# Substitutions in a minibinder against acyl carrier protein

The target is an acyl carrier protein from Pseudomonadota.

Target sequence: MNVNVQQRVFKVFSEVLNRKETEIQPELSLRDDLQLDSLQQMTLFIALEDEFEHSLPPEEVTGLVTVKDIVSFIDRKLQETASA

Starting binder sequence: MRESMFDAAVEVQRERLQRLFRRIEERLGEDGPWFPFRVLFYVYYGDDLDGVSPDVADILEEFKDPIVEAYRALKRLVRRYRRLR

Structure prediction before any mutation:
Amino acid sequence: MNVNVQQRVFKVFSEVLNRKETEIQPELSLRDDLQLDSLQQMTLFIALEDEFEHSLPPEEVTGLVTVKDIVSFIDRKLQETASA
Amino acid sequence: MRESMFDAAVEVQRERLQRLFRRIEERLGEDGPWFPFRVLFYVYYGDDLDGVSPDVADILEEFKDPIVEAYRALKRLVRRYRRLR
């Protein structure tokens, strides 16, 4: 489950940031390691919403620091939807 | 392929948002990696963000329409690009 979400997240990161999927690792910080500015992060979250067909409201994504945080957040959202 | 031209269109909208957020940052003296998300949340959802003062709200209302317009345009472009792939 987590692996499927992680692989899809990595593909979206690669697509949006024009980086190889191998450069995307769970422990990387969006700001410090990937050096994303706020607008790249907005574009990334828009693409993630489209990939997973799930809303990622800005107030819920505030404070997500690493790629792993994003994977975990999305995994939780998808589990909530599957229970419905 | 037209992907580079599409990427340029996305970049135009990102530059618009960047300029708007910089103007707001200058007025408020606030920045940071989540500041644009906080502004977007206020503007897009219309809620008062954790004790936003009337002075801050007035400034955000000044920029509301152009921020919403640019964000919606960015959203449409990103979604269109992904669906063409």

All structures and binding changes here are computed predictions, not lab measurements.

## Tyr71Asn

Tyr71, in the binder's third helix, rests against target Ile46. On a quick pass, Tyr71Asn is predicted to hurt binding, so the starting design remains the parent. Asn71 only grazes target Met42 and Ile46, and a small polar amide is probably poor cover for these greasy side chains. Binder Phe21 also loses touch with target Leu39, as does binder Phe37 with target Pro58.

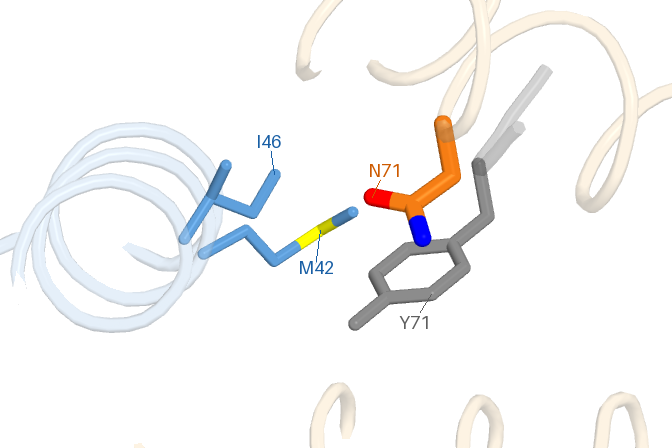
Tyr71Asn beside target Met42 and Ile46, with the old side chain in gray, the new one in orange and target residues in blue. Each close-up shows one of several predicted models, with close polar atoms joined by dashes; the discussion ignores those that don't recur across predictions.

## Gln18Arg

Gln18, in the binder's first helix, lies against target Leu39. The Gln18Arg candidate is expected to gain affinity, and it becomes the parent. Arg18 keeps the Leu39 contact and adds a salt bridge to target Asp37. Arginine likely suits this spot because its stem can cover the leucine while its charged tip reaches the acid. Binder Arg14 and Phe37 also pick up target Gln40 and Ser38, respectively.

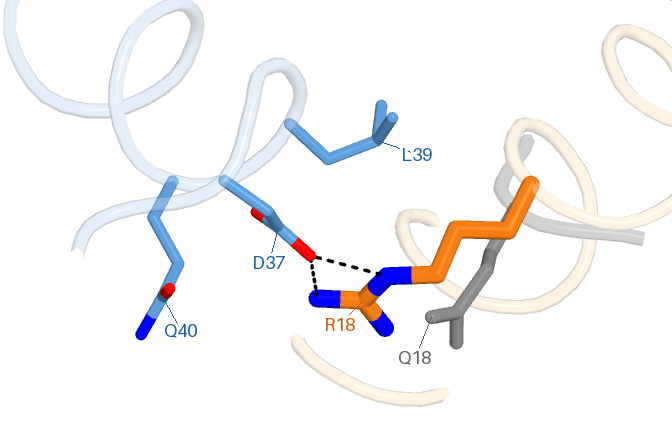
Gln18Arg with target Asp37, Leu39 and Gln40.

## Leu74Ile

Leu74, in the binder's third helix, also contacts target Ile46. In the model, Leu74Ile renders the binder about as sticky as before, and it is not kept. Ile74 still meets Ile46, so an equally large hydrophobe seems to do the same job. Nearby, binder Tyr71 gains target Met42, while binder Phe21 and Phe37 shed some packing.

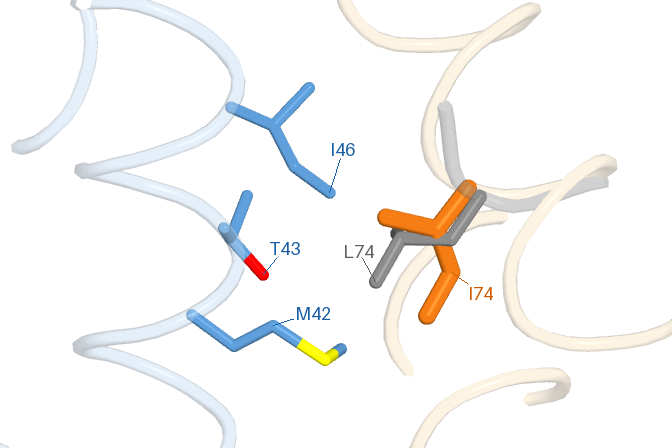
Leu74Ile with target Met42, Thr43 and Ile46.

## Pro36Met

Pro36, early in the binder's second helix, sits against target Ser38. Pro36Met probably leaves the binder holding on less tightly, according to the prediction, so the parent stays. Met36 reaches target Ser38, Leu39 and Met42, and new contacts appear elsewhere, including a salt bridge from binder Lys75 to target Glu49. However, binder Arg18 loses its bridge to target Asp37, and binder Trp34 leaves target Gly63. The longer side chain may shift the docking at the expense of more valuable interactions.

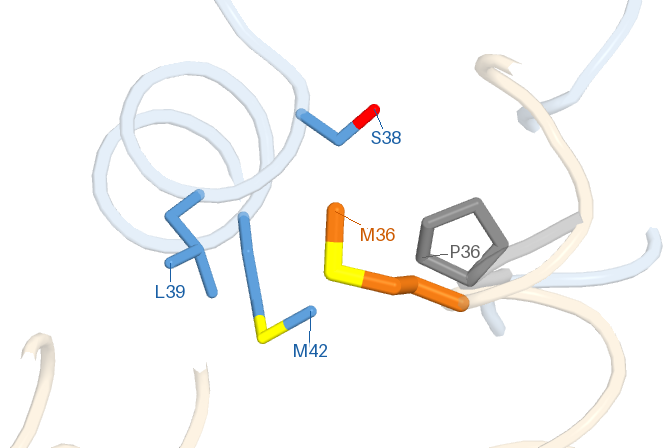
Pro36Met with target Ser38, Leu39 and Met42.

## Tyr45Ser

Tyr45, in the binder's second helix, leans on target Pro58. With Tyr45Ser included, the binder is predicted to track the parent closely, and the substitution is not carried forward. Ser45 has no consistent contact with the target, while binder Pro36 gains target Met42. The ring's packing against the proline appears dispensable.

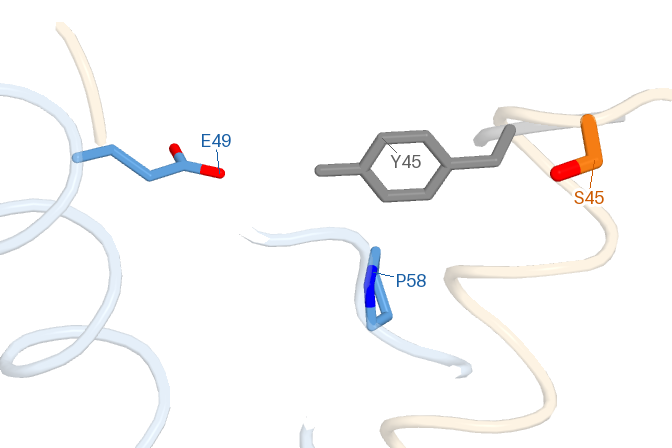
Tyr45Ser with target Glu49 and Pro58.

## Tyr81His

Tyr81, late in the binder's third helix, only brushes target Glu15 in the parent. At a glance, Tyr81His looks neutral for predicted binding, and the parent is unchanged. His81 makes no lasting target contact, but there was probably little to lose here.

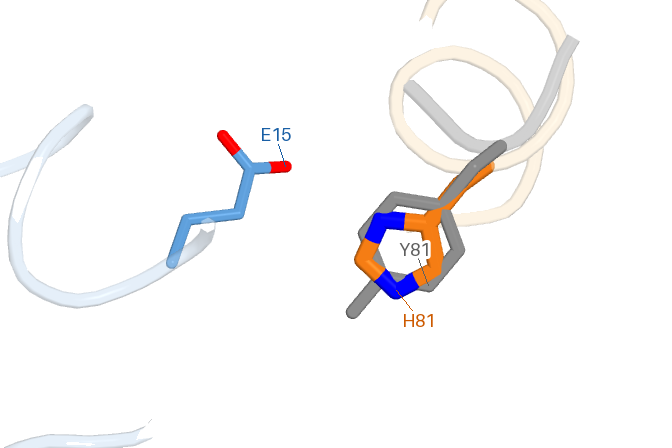
Tyr81His with target Glu15.

## Leu74Pro

This candidate puts proline in place of binder Leu74, the helical residue that meets target Ile46. The Leu74Pro candidate is expected to lose a great deal of affinity and is discarded. The model cannot place it reliably on the target, so there are no new contacts to interpret. Proline lacks a backbone amide hydrogen and tends to kink helices, so it may both distort the third helix and remove hydrophobic packing.

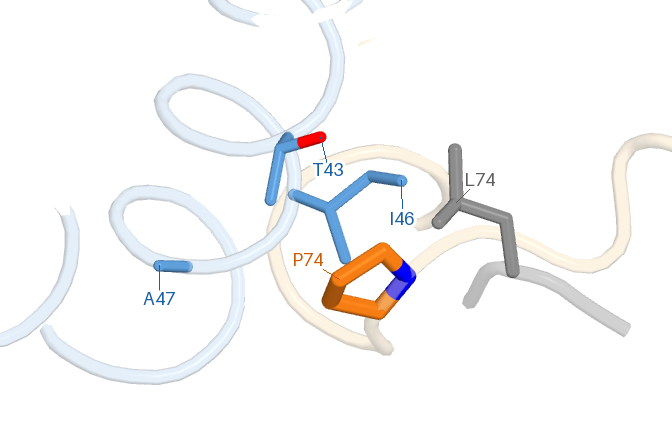
Leu74Pro laid onto the parent's pose, with target Thr43, Ile46 and Ala47.

## Pro33Trp

Pro33, in the loop before the binder's second helix, touches target Arg31 and makes a backbone hydrogen bond with target Ser38. Pro33Trp makes the binder neither clearly more nor less sticky in the model, and it is not kept. Trp33 spreads across target Leu30, Arg31 and Gln41 and hydrogen bonds to the backbone of target Leu36. The Ser38 bond disappears, though, as does a salt bridge from binder Arg85 to target Glu15. The gains and losses may simply cancel.

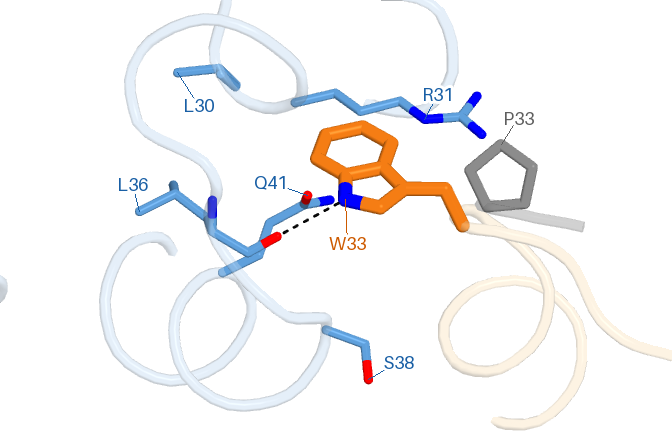
Pro33Trp with target Leu30, Arg31, Leu36, Ser38 and Gln41.

## Leu74Ser

Here serine replaces binder Leu74, again at the contact with target Ile46. Leu74Ser probably leaves the binder far more weakly bound, going by the prediction, and it is dropped. No trustworthy docking emerges. Serine is much less disruptive to a helix than proline, so taken with the isoleucine result, this suggests that the position needs nonpolar bulk as well as an intact backbone.

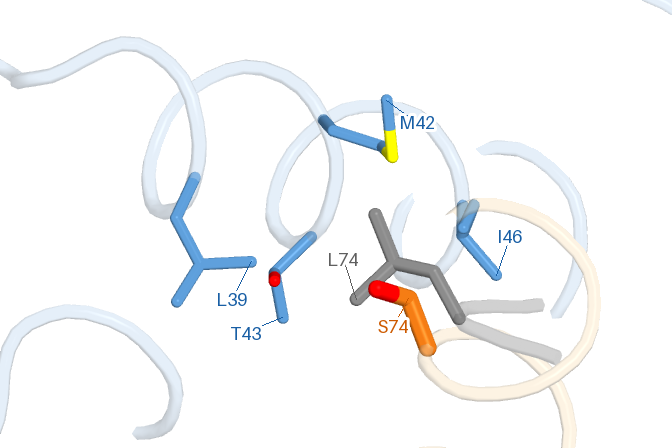
Leu74Ser with target Leu39, Met42, Thr43 and Ile46.

## Arg18Trp + Lys75Phe

Binder Arg18 bridges to target Asp37 and covers target Leu39, while Lys75, in the binder's third helix, lies along target Ile46. With Arg18Trp + Lys75Phe in place, the binder is predicted to underperform the parent badly, and neither substitution is kept. The model finds no dependable binding arrangement. Tryptophan cannot make the salt bridge, and the pair removes positive charge facing an acidic target while adding bulky rings. Either substitution, or both, could be responsible.

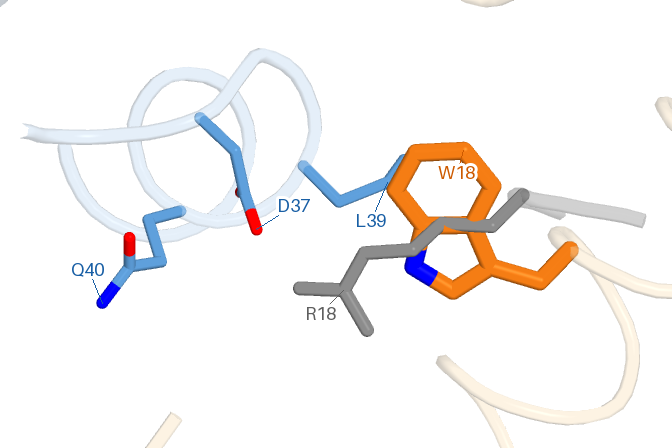
Arg18Trp, from the Arg18Trp + Lys75Phe candidate, with target Asp37, Leu39 and Gln40.

## Lys75Arg

Now binder Lys75, with its contact to target Ile46, changes alone. A quick pass on Lys75Arg suggests little change in predicted binding, so lysine stays. Arg75 lies against Ile46 too. Both residues offer an aliphatic stem and a positive tip, which likely makes them interchangeable here.

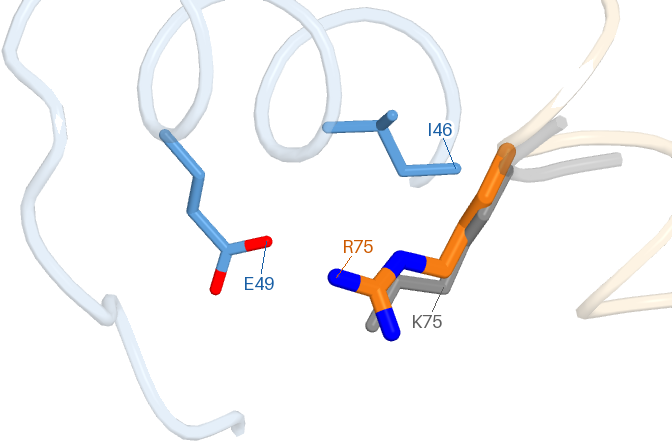
Lys75Arg with target Ile46 and Glu49.

## Phe21Met

Phe21, in the binder's first helix, covers target Leu39 and Met42. The Phe21Met candidate is expected to keep roughly the parent's affinity, and it is not adopted. Met21 makes no persistent contact with the target, so the contacts alone do not explain the tolerance. Other binder residues around this hydrophobic patch may cover it well enough.

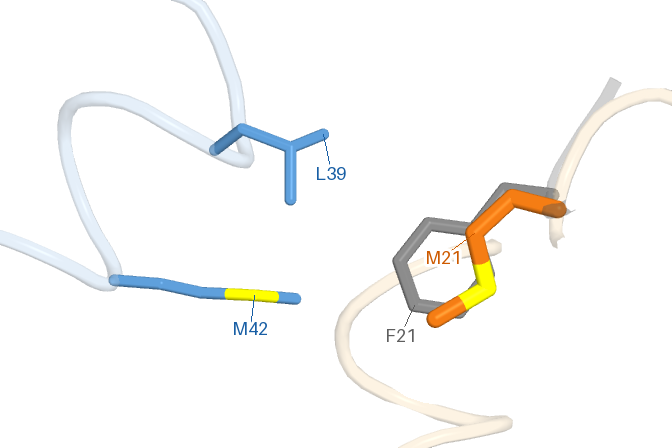
Phe21Met with target Leu39 and Met42.

## Asp7Arg + Arg14Gln

Both positions are in the binder's first helix. Asp7 has no regular target contact, whereas Arg14 touches target Leu39 and Gln40 and hydrogen bonds to target Thr43. Together, Asp7Arg + Arg14Gln render the binder stickier in the model, and this candidate becomes the parent.

Arg7 hydrogen bonds to the backbone of target Glu15 and Val16 and rests on target Asn18. Gln14 gives up Gln40 but retains the Leu39 contact and the Thr43 bond. The target's Glu15 and Val16 lie near the end of a helix, where exposed carbonyls can welcome a positive donor. That is a plausible source of the gain, but neither substitution is tested alone, so the credit belongs to the pair.

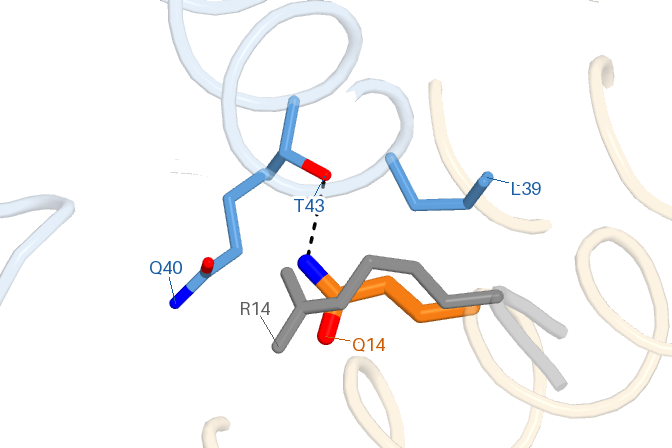
Arg14Gln, from the Asp7Arg + Arg14Gln candidate, with target Leu39, Gln40 and Thr43.

## Arg7Leu + Val78Ala

Binder Arg7 holds the target backbone at Glu15 and Val16, and Val78, in the binder's third helix, sits against target Ile46 and Ala47. The prediction is that Arg7Leu + Val78Ala leave the binder much less tightly bound, so the parent stands. Leu7 has no side-chain donor and merely skims Glu15 and Val16, while Ala78 keeps Ile46 but no longer reaches Ala47. Binder Gln14, Trp34 and Phe37 lose some packing as well. Lost hydrogen bonds and thinner hydrophobic cover could both matter, and their effects cannot be separated.

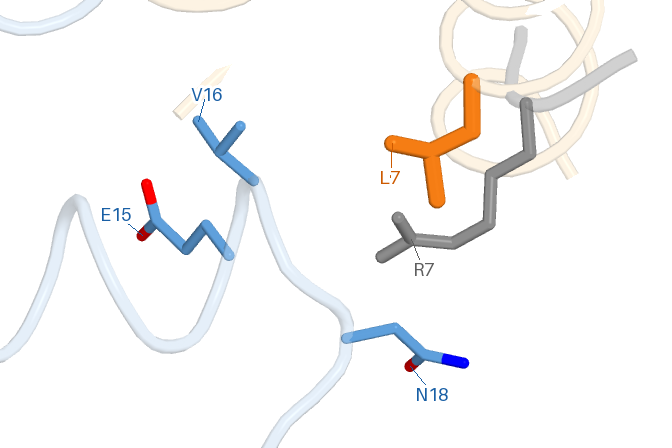
Arg7Leu, from the Arg7Leu + Val78Ala candidate, with target Glu15, Val16 and Asn18.

## Phe41Lys + Leu74Met

Phe41, in the binder's second helix, lies against target Glu59, and binder Leu74 against target Ile46. As long as both Phe41Lys and Leu74Met are included, the binder is expected to perform much like the parent, and the pair is not carried forward. Lys41 only grazes target Pro58 and Glu59, with no salt bridge despite the opposite charge. Met74 maintains the Ile46 contact, consistent with a need for a sizeable hydrophobe, although opposing effects of the two substitutions cannot be excluded.

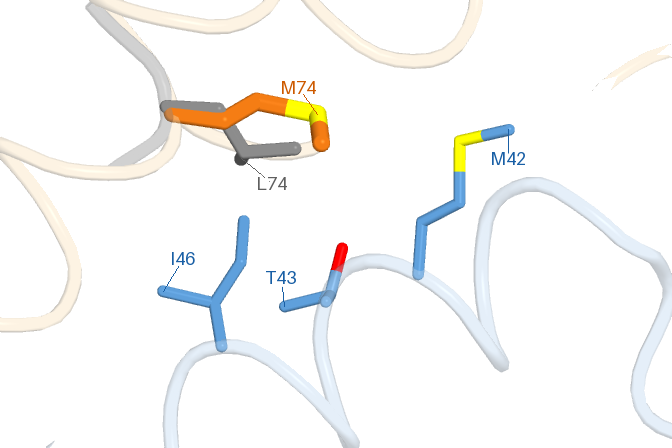
Leu74Met, from the Phe41Lys + Leu74Met candidate, with target Met42, Thr43 and Ile46.

## Gln14Val

Binder Gln14 touches target Leu39 and hydrogen bonds to target Thr43. On a quick pass, Gln14Val is predicted to hurt binding severely, and glutamine stays. Val14 still meets Leu39 but cannot make the Thr43 bond, and binder Trp34 slips off target Gly63. Arginine and glutamine both supply that bond, so a long polar side chain seems important here. Valine's weaker preference for helices may add to the cost.

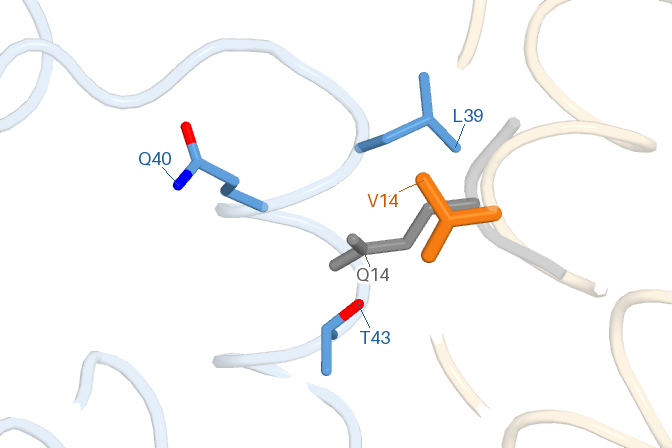
Gln14Val with target Leu39, Gln40 and Thr43.

## Phe41Ala

This candidate changes only binder Phe41, the ring beside target Glu59. The Phe41Ala candidate is predicted to gain affinity, and it becomes the parent. Ala41 hardly touches target Pro58 and Glu59, so new contacts do not explain the gain. A large ring may fit awkwardly beside the carboxylate, and helix-friendly alanine may relieve the crowding. That would be compatible with the neutral candidate carrying the long Lys41, though it also carries Leu74Met.

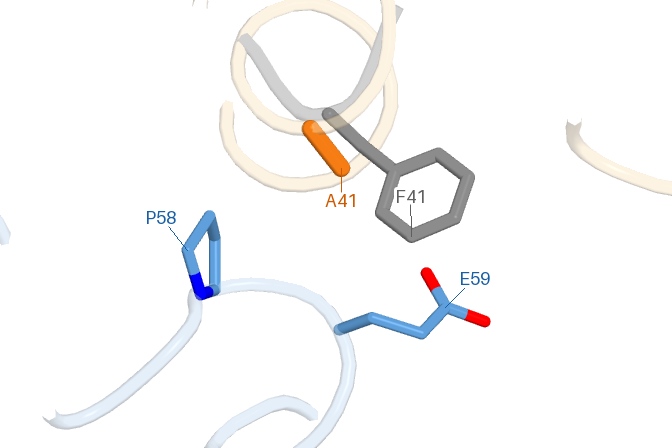
Phe41Ala with target Pro58 and Glu59.

## Arg83Gln

Arg83, near the end of the binder's third helix, forms a salt bridge with target Asp50. Arg83Gln leaves the binder's modelled stickiness about the same, so arginine is retained. Gln83 has no stable target contact. The bridge is probably redundant, since binder Arg82 also pairs with Asp50.

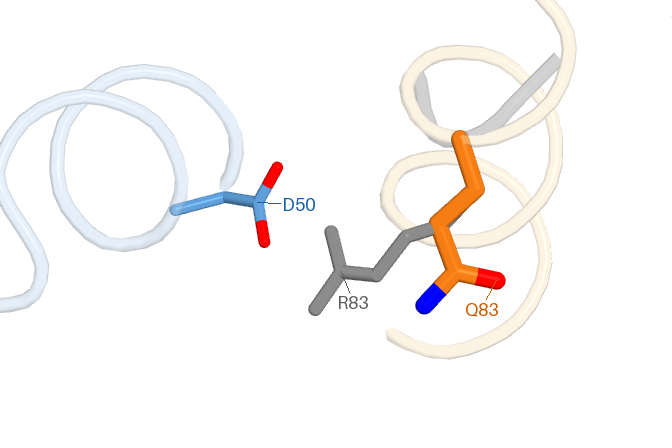
Arg83Gln with target Asp50.

## What this target wants from a binder

The best design overall carries Asp7Arg + Arg14Gln + Gln18Arg + Phe41Ala. It is predicted to bind far better than the starting design, and its interface is modelled with confidence.

Final binder sequence: MRESMFRAAVEVQQERLRRLFRRIEERLGEDGPWFPFRVLAYVYYGDDLDGVSPDVADILEEFKDPIVEAYRALKRLVRRYRRLR

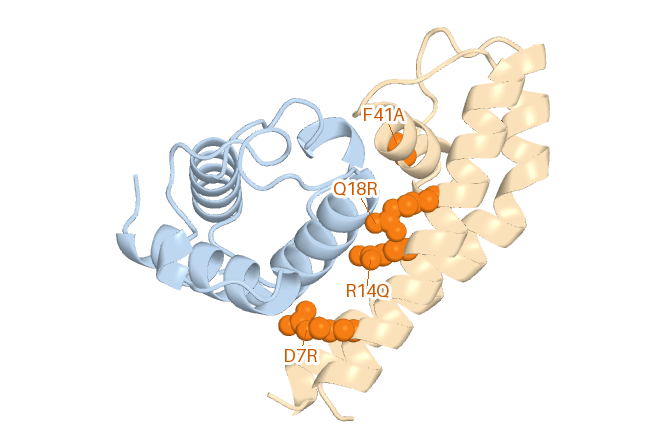
The whole final complex, with the target in pale blue, the binder in pale orange and side chains that differ from the start as orange spheres.

The predictions favor hydrophobic cover over the target helix bearing Leu39, Met42 and Ile46. Binder position 74 does well with leucine or isoleucine and appears to accept methionine, while position 71 prefers tyrosine to asparagine. Binder Val78 adds to this cover, and binder Trp34 and Phe37 pack into the neighboring surface around target Thr62. However, Val78 changes only as part of a pair, and the other two are never varied.

Around that patch, the predictions favor long polar side chains with specific partners: binder Arg18 for target Asp37, a hydrogen-bonding residue such as glutamine at binder position 14 for target Thr43 and, on evidence from paired substitutions only, binder Arg7 for the target backbone at Glu15 and Val16. Binder Arg82, also untested, bridges to target Glu15, Asp50 and Glu51. Small side chains fare best at binder positions 36 and 41, as proline and alanine respectively, while binder positions 21, 33, 45, 75, 81 and 83 each tolerate the single substitution tried.

The predictions argue against proline or serine at binder position 74, valine at 14, asparagine at 71 and methionine at 36, and against the pairs Arg18Trp + Lys75Phe and Arg7Leu + Val78Ala. Extra contact area alone does not improve predicted binding when it comes at the cost of existing hydrogen bonds or salt bridges.